# An antibody Fv against a bacterial copper chaperone

The binder covers a patch of this bacterial copper chaperone made up of one side of a helix, the neighboring strands and a loop near the C-terminus. Hydrophobic side chains share this surface with a few charged ones. All structures and binding effects here are computed estimates, and only experiments could confirm them.

Target sequence: MKVKIKVPDMHCDHCKMTLEQSVGSLEGVSSVTVDLDARVVEADGEFELDDVVSAITNSGYSAREILDIQ

Starting Fv: VH: EVQLVESGGGLVQPGGSLRLSCVASGLTSSFLPSSWVRQAPGKGLEWVSAITGSDGSTYYSDSVKGRFTISRDSSMNTLYLQMDSLRVEDTAVYFCARSNLIVVTDEFPSAGQLDYWGQGTLVTVSS VL: QSVVTQPPSVSAAPGQKVTISCSGGSFVSGSDKWSWYQQLPGTAPKLLIYDDIQRFSGIPDRFSGSKSGTSATLDITGLQTGDEADYYCGTDDESRKEGVFGGGTKLTVL

Predicted structure:
């Protein structure tokens, strides 16, 4: 299962690294990709969406909307 | 894949009650608002009700306030619409729909971002 | 009372362009967000455009949305016979905390 989440306040490489680490550490997440230009966090694996949203918000960023679910 | 399946529609007399269910499957979230939208035969879409995922705040169109109650059981990924004091003008196909807007706080969920819809369940209110 | 107006019908030949506009009443401001839905006969609505201009996943770029003042516009280019459907815009009345859909536009491809 793959999800893309818009994170509009993500602006720098440190933001990217933080989100990759936080989301990537979640149980069931197989991979995470962060696109700084698009302001998108993509997670793949077997996970609860609420855990990904919470990881983003607990890292100090806004999870705005779901762009894609596969 | 996200799928929404409504059930509970049927024929009911004016003044009666009916409870609709909408079961979600696939990637779901308690942060995503859920909505009921209805469509009377041969007519357009009418927004009915919404519930936010984060705080469970509920919203209703003026046409159904005091008669309909939206609720959610997150443990079963199920959205409900309790319809009381039904009127002939409530006759419609009732769709459940989900927003792609993540609502973490008390923002009003938008009718403008309903990304997944069920196929609807028909409610007929007739004497 | 929250009313969104759209033309009841439009038509054009395959390959041509159509434009469908929605106008809100006094409840719509320039900061309100608009969406567009396609409803093929006998099916549930399908999201095309949200947040005024954003195409939903899988929607081809021949569908585009725009906003001017309190009005929203859906453009469909390169019309195909499969585009024959009802089209609805949606927005919110923030003062009433209600969603509002337009009355719908039937597109006929001749």
């Amino acid at each position: 299962m793959k999800v893309k989440i818009k994170v509009p306040d993500m602006h720098c490489d440190h933001c990217k690294m933080t989100l990759e680490q936080s989301v990537g550490s979640l149980e069931g997440v197989s991979s995470v990709t962060v696109d700084l230009d698009a302001r998108v966090v993509e997670a793949d694996g077997e996970f609860e969406l609420d855990d990904v949203v919470s990881a983003i918000t607990n890292s100090g960023y806004s999870a705005r909307e779901i762009l894609d679910i596969q | 894949e996200v799928q929404l399946v409504e059930s509970g529609g049927g024929l009911v007399q004016p003044g009666g009650s009916l409870r609709l269910s909408c079961v979600a499957s696939g990637l779901t979230s308690s942060f995503l608002p859920s909505s009921w939208v209805r469509q009377a035969p041969g007519k357009g879409l009418e927004w009915v009700s919404a519930i936010t995922g984060s705080d469970g705040s509920t919203y209703y169109s003026d046409s159904v306030k005091g008669r309909f109650t939206i609720s959610r059981d997150s443990s079963m990924n199920t959205l409900y619409l309790q319809m009381d004091s039904l009127r002939v003008e409530d006759t419609a196909v009732y769709f459940c729909a989900r927003s792609n807007l993540i609502v973490v706080t008390d923002e009003f969920p938008s009718a403008g971002q309903l990304d997944y819809w069920g196929q609807g369940t028909l409610v007929t209110v007739s004497s | 009372q929250s009313v969104v107006t759209q033309p009841p019908s439009v038509s054009a030949a395959p390959g041509q362009k159509v434009t469908i506009s929605c106008s809100g009443g006094s409840f719509v401001s320039g900061s309100d967000k608009w969406s567009w839905y396609q409803q093929l006969p006998g099916t549930a609505p399908k999201l095309l455009i949200y947040d005024d201009i954003q195409r939903f996943s899988g929607i081809p770029d021949r569908f585009s949305g725009s906003k001017s003042g309190t009005s929203a516009t859906l453009d469909i280019t390169g019309l195909q016979t499969g585009d024959e459907a009802d089209y609805y815009c949606g927005t919110d009345d923030e003062s009433r905390k209600e969603g509002v859909f337009g009355g719908g536009t039937k597109l006929t491809v001749l």

Numbering runs sequentially along each chain. Binder residues are marked VH or VL, and all others belong to the target.

In the starting model, CDR-H1 lies against the helix at Leu49, Asp50 and Val53, with VH Leu27 also reaching Met1, Val3 and Ile69. CDR-H3 follows the loop from Ala63 to Ile66, and VL Tyr50 and VL Asp51 sit beside Glu65. Each design is compared with the parent sequence, meaning the best one up to that point.

## The helix, the loop and their surroundings

The first design changes VH serine 29 to histidine and VH asparagine 100 to serine. The serine rests against Leu49 and hydrogen bonds to Asp50, while the asparagine contacts Ile66 and hydrogen bonds to its backbone. Predicted affinity decreases sharply, and the complex cannot be modelled with confidence. Histidine may crowd the helix and serine may be too short to support the loop contact, but the two effects cannot be separated.

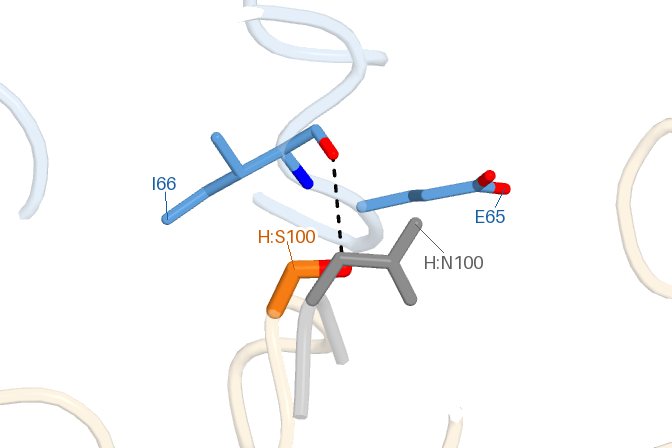
VH asparagine 100 to serine near Glu65 and Ile66, with the old side chain gray, the new one orange and target residues blue. Throughout, dashed lines are the polar contacts of just the one model drawn; the text counts only contacts that most of the models share.

Next comes VL phenylalanine 56 to leucine, at a CDR-L2 position with no consistent target contact. This design ranks far lower and has no reliable binding pose. The contacts do not explain the loss, though the ring might support the Fv's own structure.

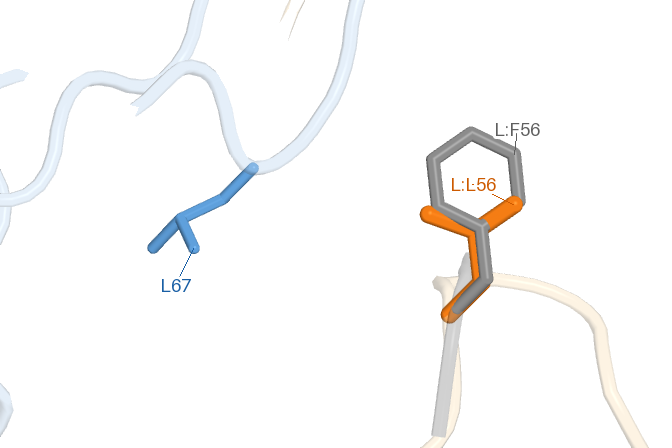
VL phenylalanine 56 to leucine near Leu67, with the variant overlaid on the parent's pose.

Another design combines VH serine 29 to aspartate, VH phenylalanine 31 to valine and VH tyrosine 116 to phenylalanine. The serine contacts Leu49 and Asp50, the phenylalanine lies against Asp50 and Val53, and the tyrosine only grazes Ile69. Computed binding goes down, and the pose is uncertain. Aspartate could repel Asp50 and valine could fall short of the helix, although neither is tested alone.

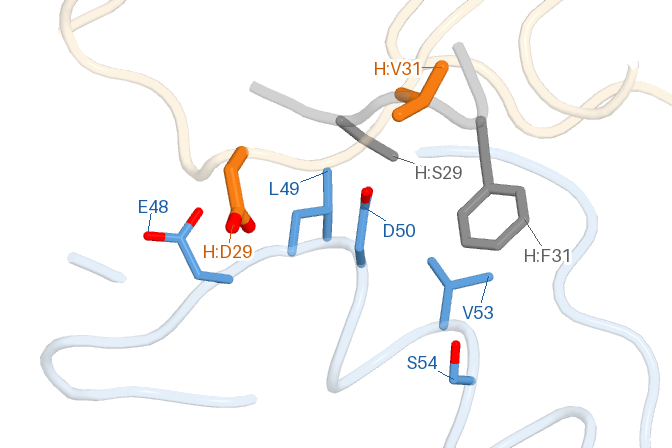
VH phenylalanine 31 to valine and VH serine 29 to aspartate, overlaid on the parent's pose beside target Glu48, Leu49, Asp50, Val53 and Ser54.

VH isoleucine 102 to methionine alters a residue that nestles between Val53 and the Ala63 to Ile66 loop, with a backbone hydrogen bond to Arg64. The replacement is predicted to be strongly deleterious, and no dependable pose emerges. Both side chains are hydrophobic, so shape probably matters here: isoleucine is compact and branches next to the backbone, whereas methionine is long and flexible.

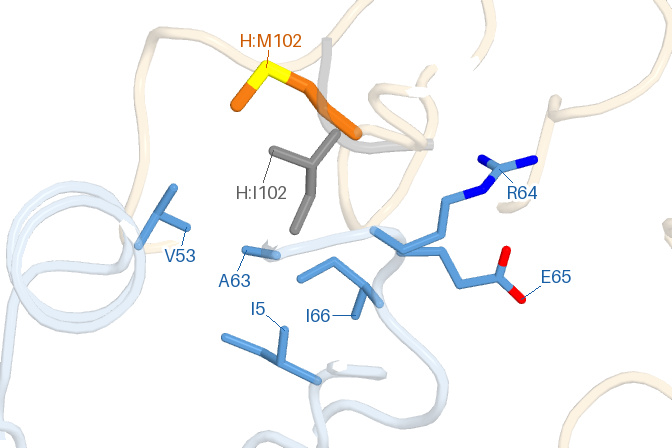
VH isoleucine 102 to methionine, overlaid on the parent's pose among Ile5, Val53, Ala63, Arg64, Glu65 and Ile66.

VH serine 30 to aspartate is paired with VH tyrosine 116 to asparagine. The serine hydrogen bonds to Asp50 through both backbone and side chain, and the tyrosine brushes Ile69. The pair ranks lower, without a trustworthy model of the complex. Losing a hydroxyl next to Asp50 could contribute, as could removing an aromatic ring from the base of CDR-H3.

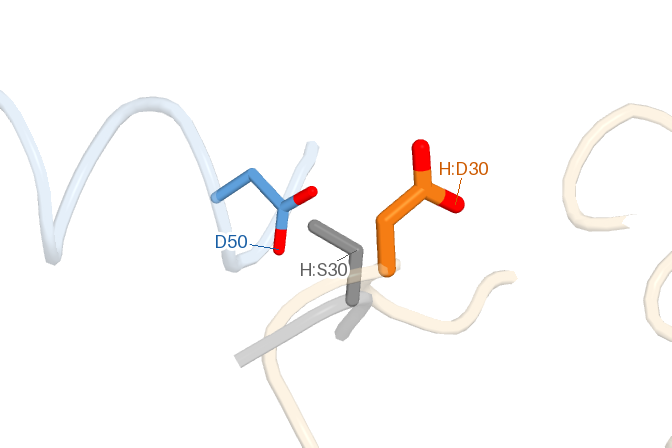
VH serine 30 to aspartate near Asp50, overlaid on the parent's pose.

The following design takes VH serine 30 to tyrosine and VH isoleucine 102 to leucine, changing a hydrogen-bond partner of Asp50 and the residue between Val53 and the loop. Computed binding goes down steeply, and the placement of the Fv is unresolved. Leucine keeps isoleucine's size but moves its branch point, which may spoil the fit. The bulky tyrosine could equally be responsible.

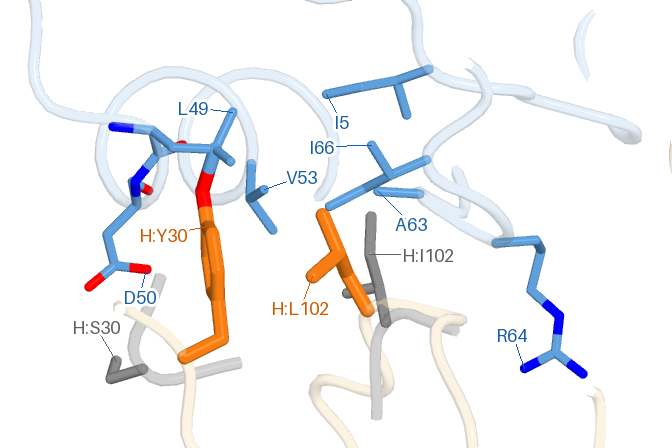
VH isoleucine 102 to leucine and VH serine 30 to tyrosine, with Ile5, Leu49, Asp50, Val53, Ala63, Arg64 and Ile66.

## CDR-H2 and the helix face

VH serine 54 to proline falls in CDR-H2, where the serine makes no lasting contact with the target. Predicted affinity increases greatly, and this design becomes the parent sequence. The proline has no lasting contact either, so the interface offers no direct explanation. Its ring restricts the backbone and may hold the loop in a useful conformation.

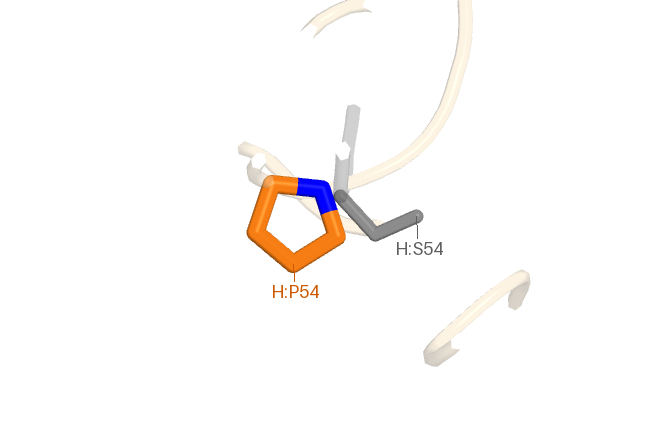
VH serine 54 to proline, with no target residue near enough to be drawn.

On the new parent, VH phenylalanine 31 to arginine replaces the ring lying against Asp50 and Val53. The design ranks much lower and yields no convincing pose. Arginine might seem a natural partner for Asp50, but this position also covers Val53, which probably favors a nonpolar neighbor.

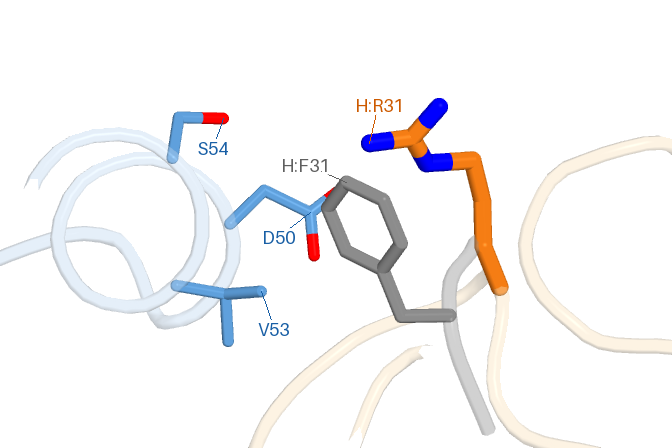
VH phenylalanine 31 to arginine, overlaid on the parent's pose near target Asp50, Val53 and Ser54.

VH serine 30 to threonine adds a methyl group to a residue hydrogen bonded to Asp50. It is predicted to be neutral, so the parent stays. Threonine keeps the backbone and side-chain hydrogen bonds, and elsewhere VL Asp51 gains a salt bridge to Arg64. There appears to be room for the methyl but little to gain from it.

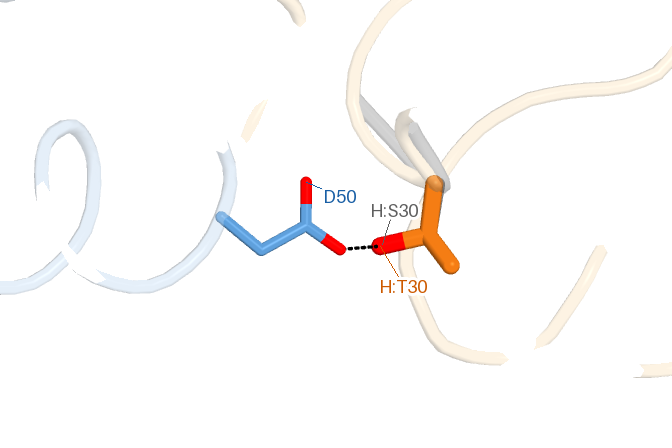
VH serine 30 to threonine beside Asp50.

## The Arg64–Glu65 loop and the adjoining helix

The next design brings together VH phenylalanine 31 to leucine, VH glutamine 113 to arginine and VL lysine 33 to glutamate. The phenylalanine covers Asp50 and Val53, the glutamine just reaches Glu65, and the lysine has no regular target contact. Computed binding goes up, and all three replacements pass into the parent sequence.

VH Leu31 keeps the helix contacts, VH Arg113 forms a salt bridge with Glu65, and VL Glu33 forms one with Arg64. VL Asp51 also pairs with Arg64, though it lies close to the like-charged Glu65. Meanwhile, the hydrogen bonds from VH Ser30 to Asp50 and from VL Tyr50 to Glu65 disappear. Matching the loop's charges is a plausible source of the gain, but no single replacement can be credited.

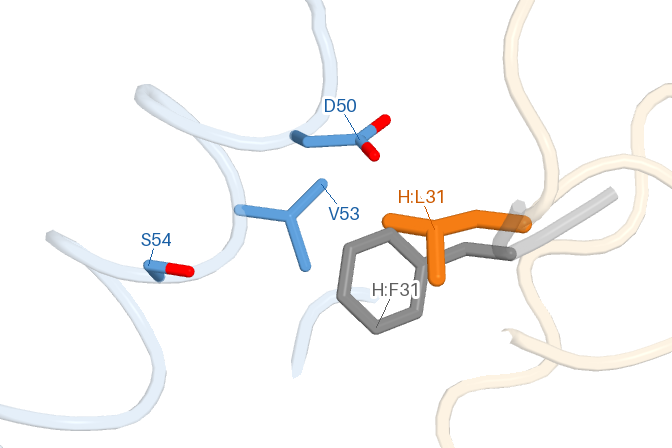
VH phenylalanine 31 to leucine beside target Asp50, Val53 and Ser54.

VH isoleucine 102 to methionine is now tried in this background, where isoleucine still contacts Val53 and the loop and bonds to the Arg64 backbone. Predicted affinity again decreases sharply. This time the model shows methionine keeping those contacts and also reaching Ile5, so the loss is not explained by missing contacts. The flexible chain may fit less snugly or cost more to hold in place.

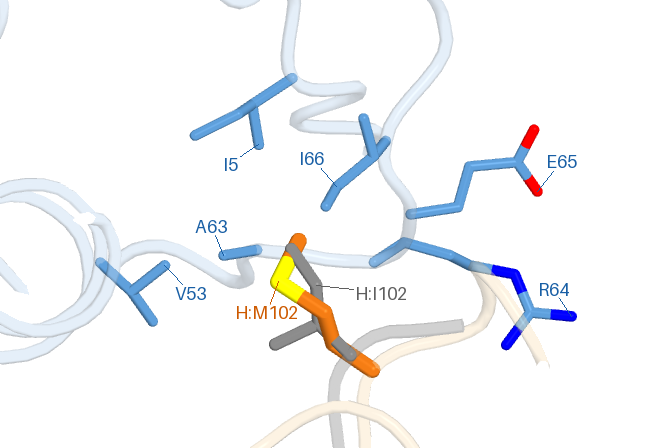
VH isoleucine 102 to methionine among Ile5, Val53, Ala63, Arg64, Glu65 and Ile66.

VH serine 29 to arginine replaces the small residue that touches Leu49 and hydrogen bonds to Asp50. The change is predicted to be highly deleterious. Arginine only skims Glu48 and Leu49, and the bond to Asp50 is gone. VH Leu27 also loses Met1, and VH Leu31 loses Val53. Despite the acidic residues nearby, the long side chain seems to push CDR-H1 out of its seat.

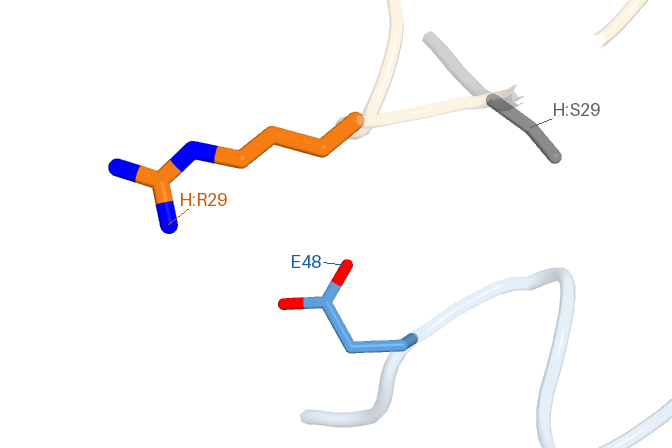
VH serine 29 to arginine near Glu48, with the parent binder overlaid on the new pose.

## The rim and center of the interface

VH proline 109 to glutamate and VL valine 28 to alanine both alter residues with no persistent target contact. Computed binding is essentially unchanged, and the parent is kept. Neither new residue engages the target, which suggests some tolerance at these positions.

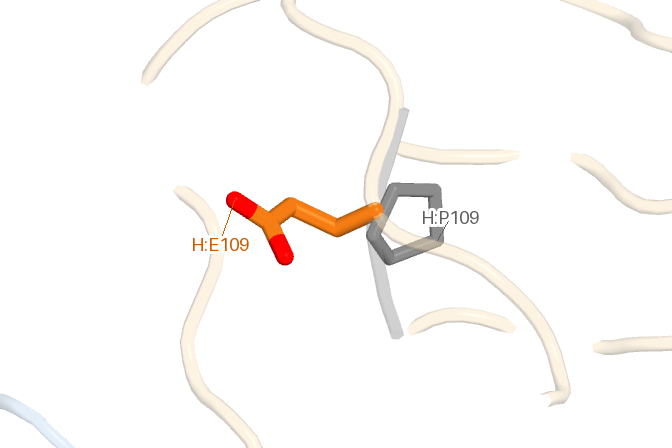
VH proline 109 to glutamate, with no target residue within drawing range.

VH asparagine 100 to phenylalanine is combined with VH isoleucine 102 to phenylalanine. The asparagine lies against Ile66, the isoleucine against Val53 and the loop, and both form backbone hydrogen bonds with that loop. This design ranks far lower and cannot be placed reliably on the target. One or both rings may be too large to let the backbones approach each other.

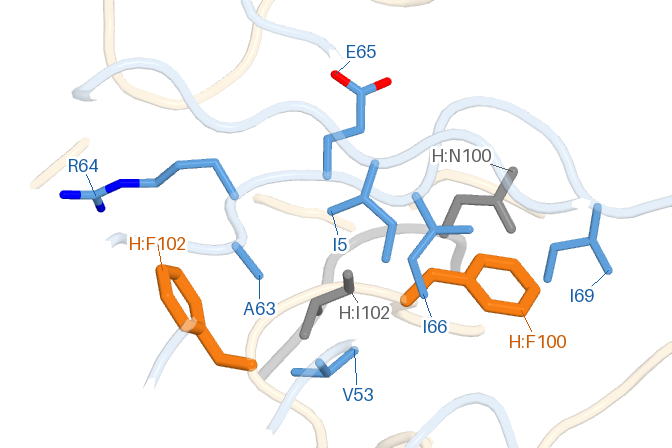
VH isoleucine 102 and VH asparagine 100, each changed to phenylalanine, with Ile5, Val53, Ala63, Arg64, Glu65, Ile66 and Ile69.

VH serine 29 to tyrosine comes with VH leucine 101 to glycine. The serine contacts Leu49 and Asp50, and the leucine rests against Arg64. Predicted affinity decreases by a wide margin, leaving the pose in doubt. Crowding at VH position 29 would fit the arginine result, but glycine also removes a contacting side chain and may loosen CDR-H3.

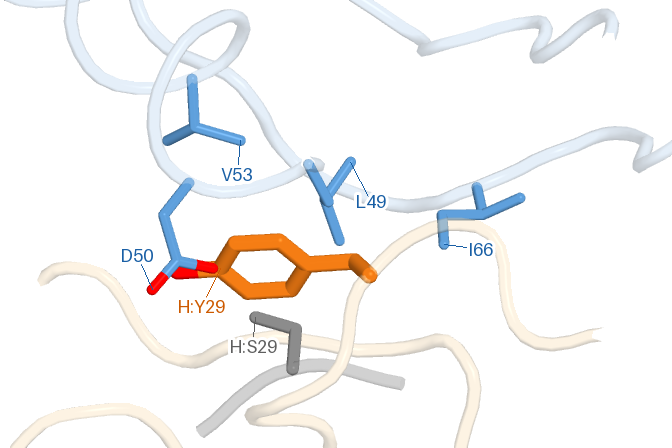
VH serine 29 to tyrosine, overlaid on the parent's pose with Leu49, Asp50, Val53 and Ile66.

VH serine 30 to aspartate returns, now with VH proline 109 to serine. In this parent the serine only grazes Asp50, and the proline has no stable target contact. The pair is predicted to be beneficial and is carried forward. Neither new residue makes steady contact, while VH Leu27 gains a contact with Val3 and VL Asp51 no longer sits by Arg64 or Glu65.

The contacts do not clearly account for the gain. Aspartate may be easier to accommodate now that VH position 30 no longer bonds to Asp50, but its earlier appearance involved a different partner replacement too.

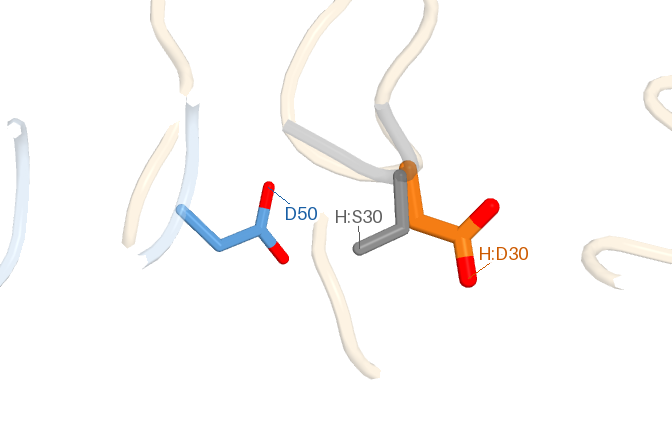
VH serine 30 to aspartate near Asp50.

## What the predictions favor on this surface

That design is the best overall, ranking far higher than the start and with a confidently modelled interface. It carries VH Asp30, Leu31, Pro54, Ser109 and Arg113, together with VL Glu33.

Final Fv: VH: EVQLVESGGGLVQPGGSLRLSCVASGLTSDLLPSSWVRQAPGKGLEWVSAITGPDGSTYYSDSVKGRFTISRDSSMNTLYLQMDSLRVEDTAVYFCARSNLIVVTDEFSSAGRLDYWGQGTLVTVSS VL: QSVVTQPPSVSAAPGQKVTISCSGGSFVSGSDEWSWYQQLPGTAPKLLIYDDIQRFSGIPDRFSGSKSGTSATLDITGLQTGDEADYYCGTDDESRKEGVFGGGTKLTVL

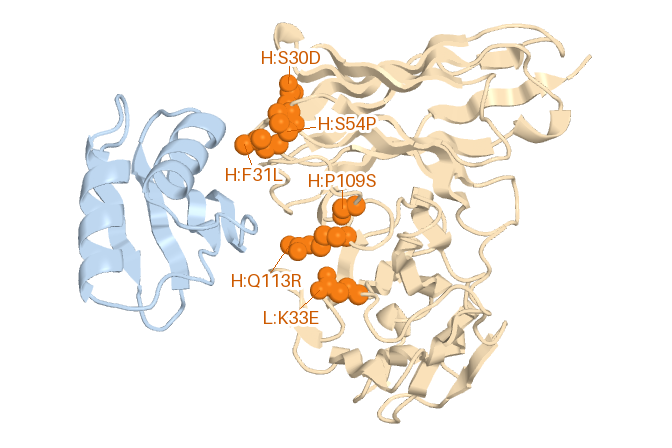
The whole final complex, with the target pale blue, the binder pale orange and side chains that differ from the start as orange spheres.

At the center, the predictions favor isoleucine at VH position 102, fitted between Val53 and the loop. VH Asn100 and VH Leu101 accompany it, with positions 100 and 102 bonding to the backbones of Ile66 and Arg64. Methionine at 102 is disfavored on its own, while leucine and phenylalanine rank lower in combinations.

Along the helix, the models favor a small hydrogen-bonding serine at VH 29 and a sizable nonpolar side chain at VH 31, with arginine avoided at both. VH Leu27 and VH Leu32, never varied, complete the hydrophobic cover. VH 30 is more permissive and need not bond to Asp50.

At the charged loop, the favored combination puts a positive side chain at VH 113 opposite Glu65 and a negative one at VL 33 opposite Arg64. Away from direct contact, the predictions favor proline at VH 54 and keeping phenylalanine rather than leucine at VL 56.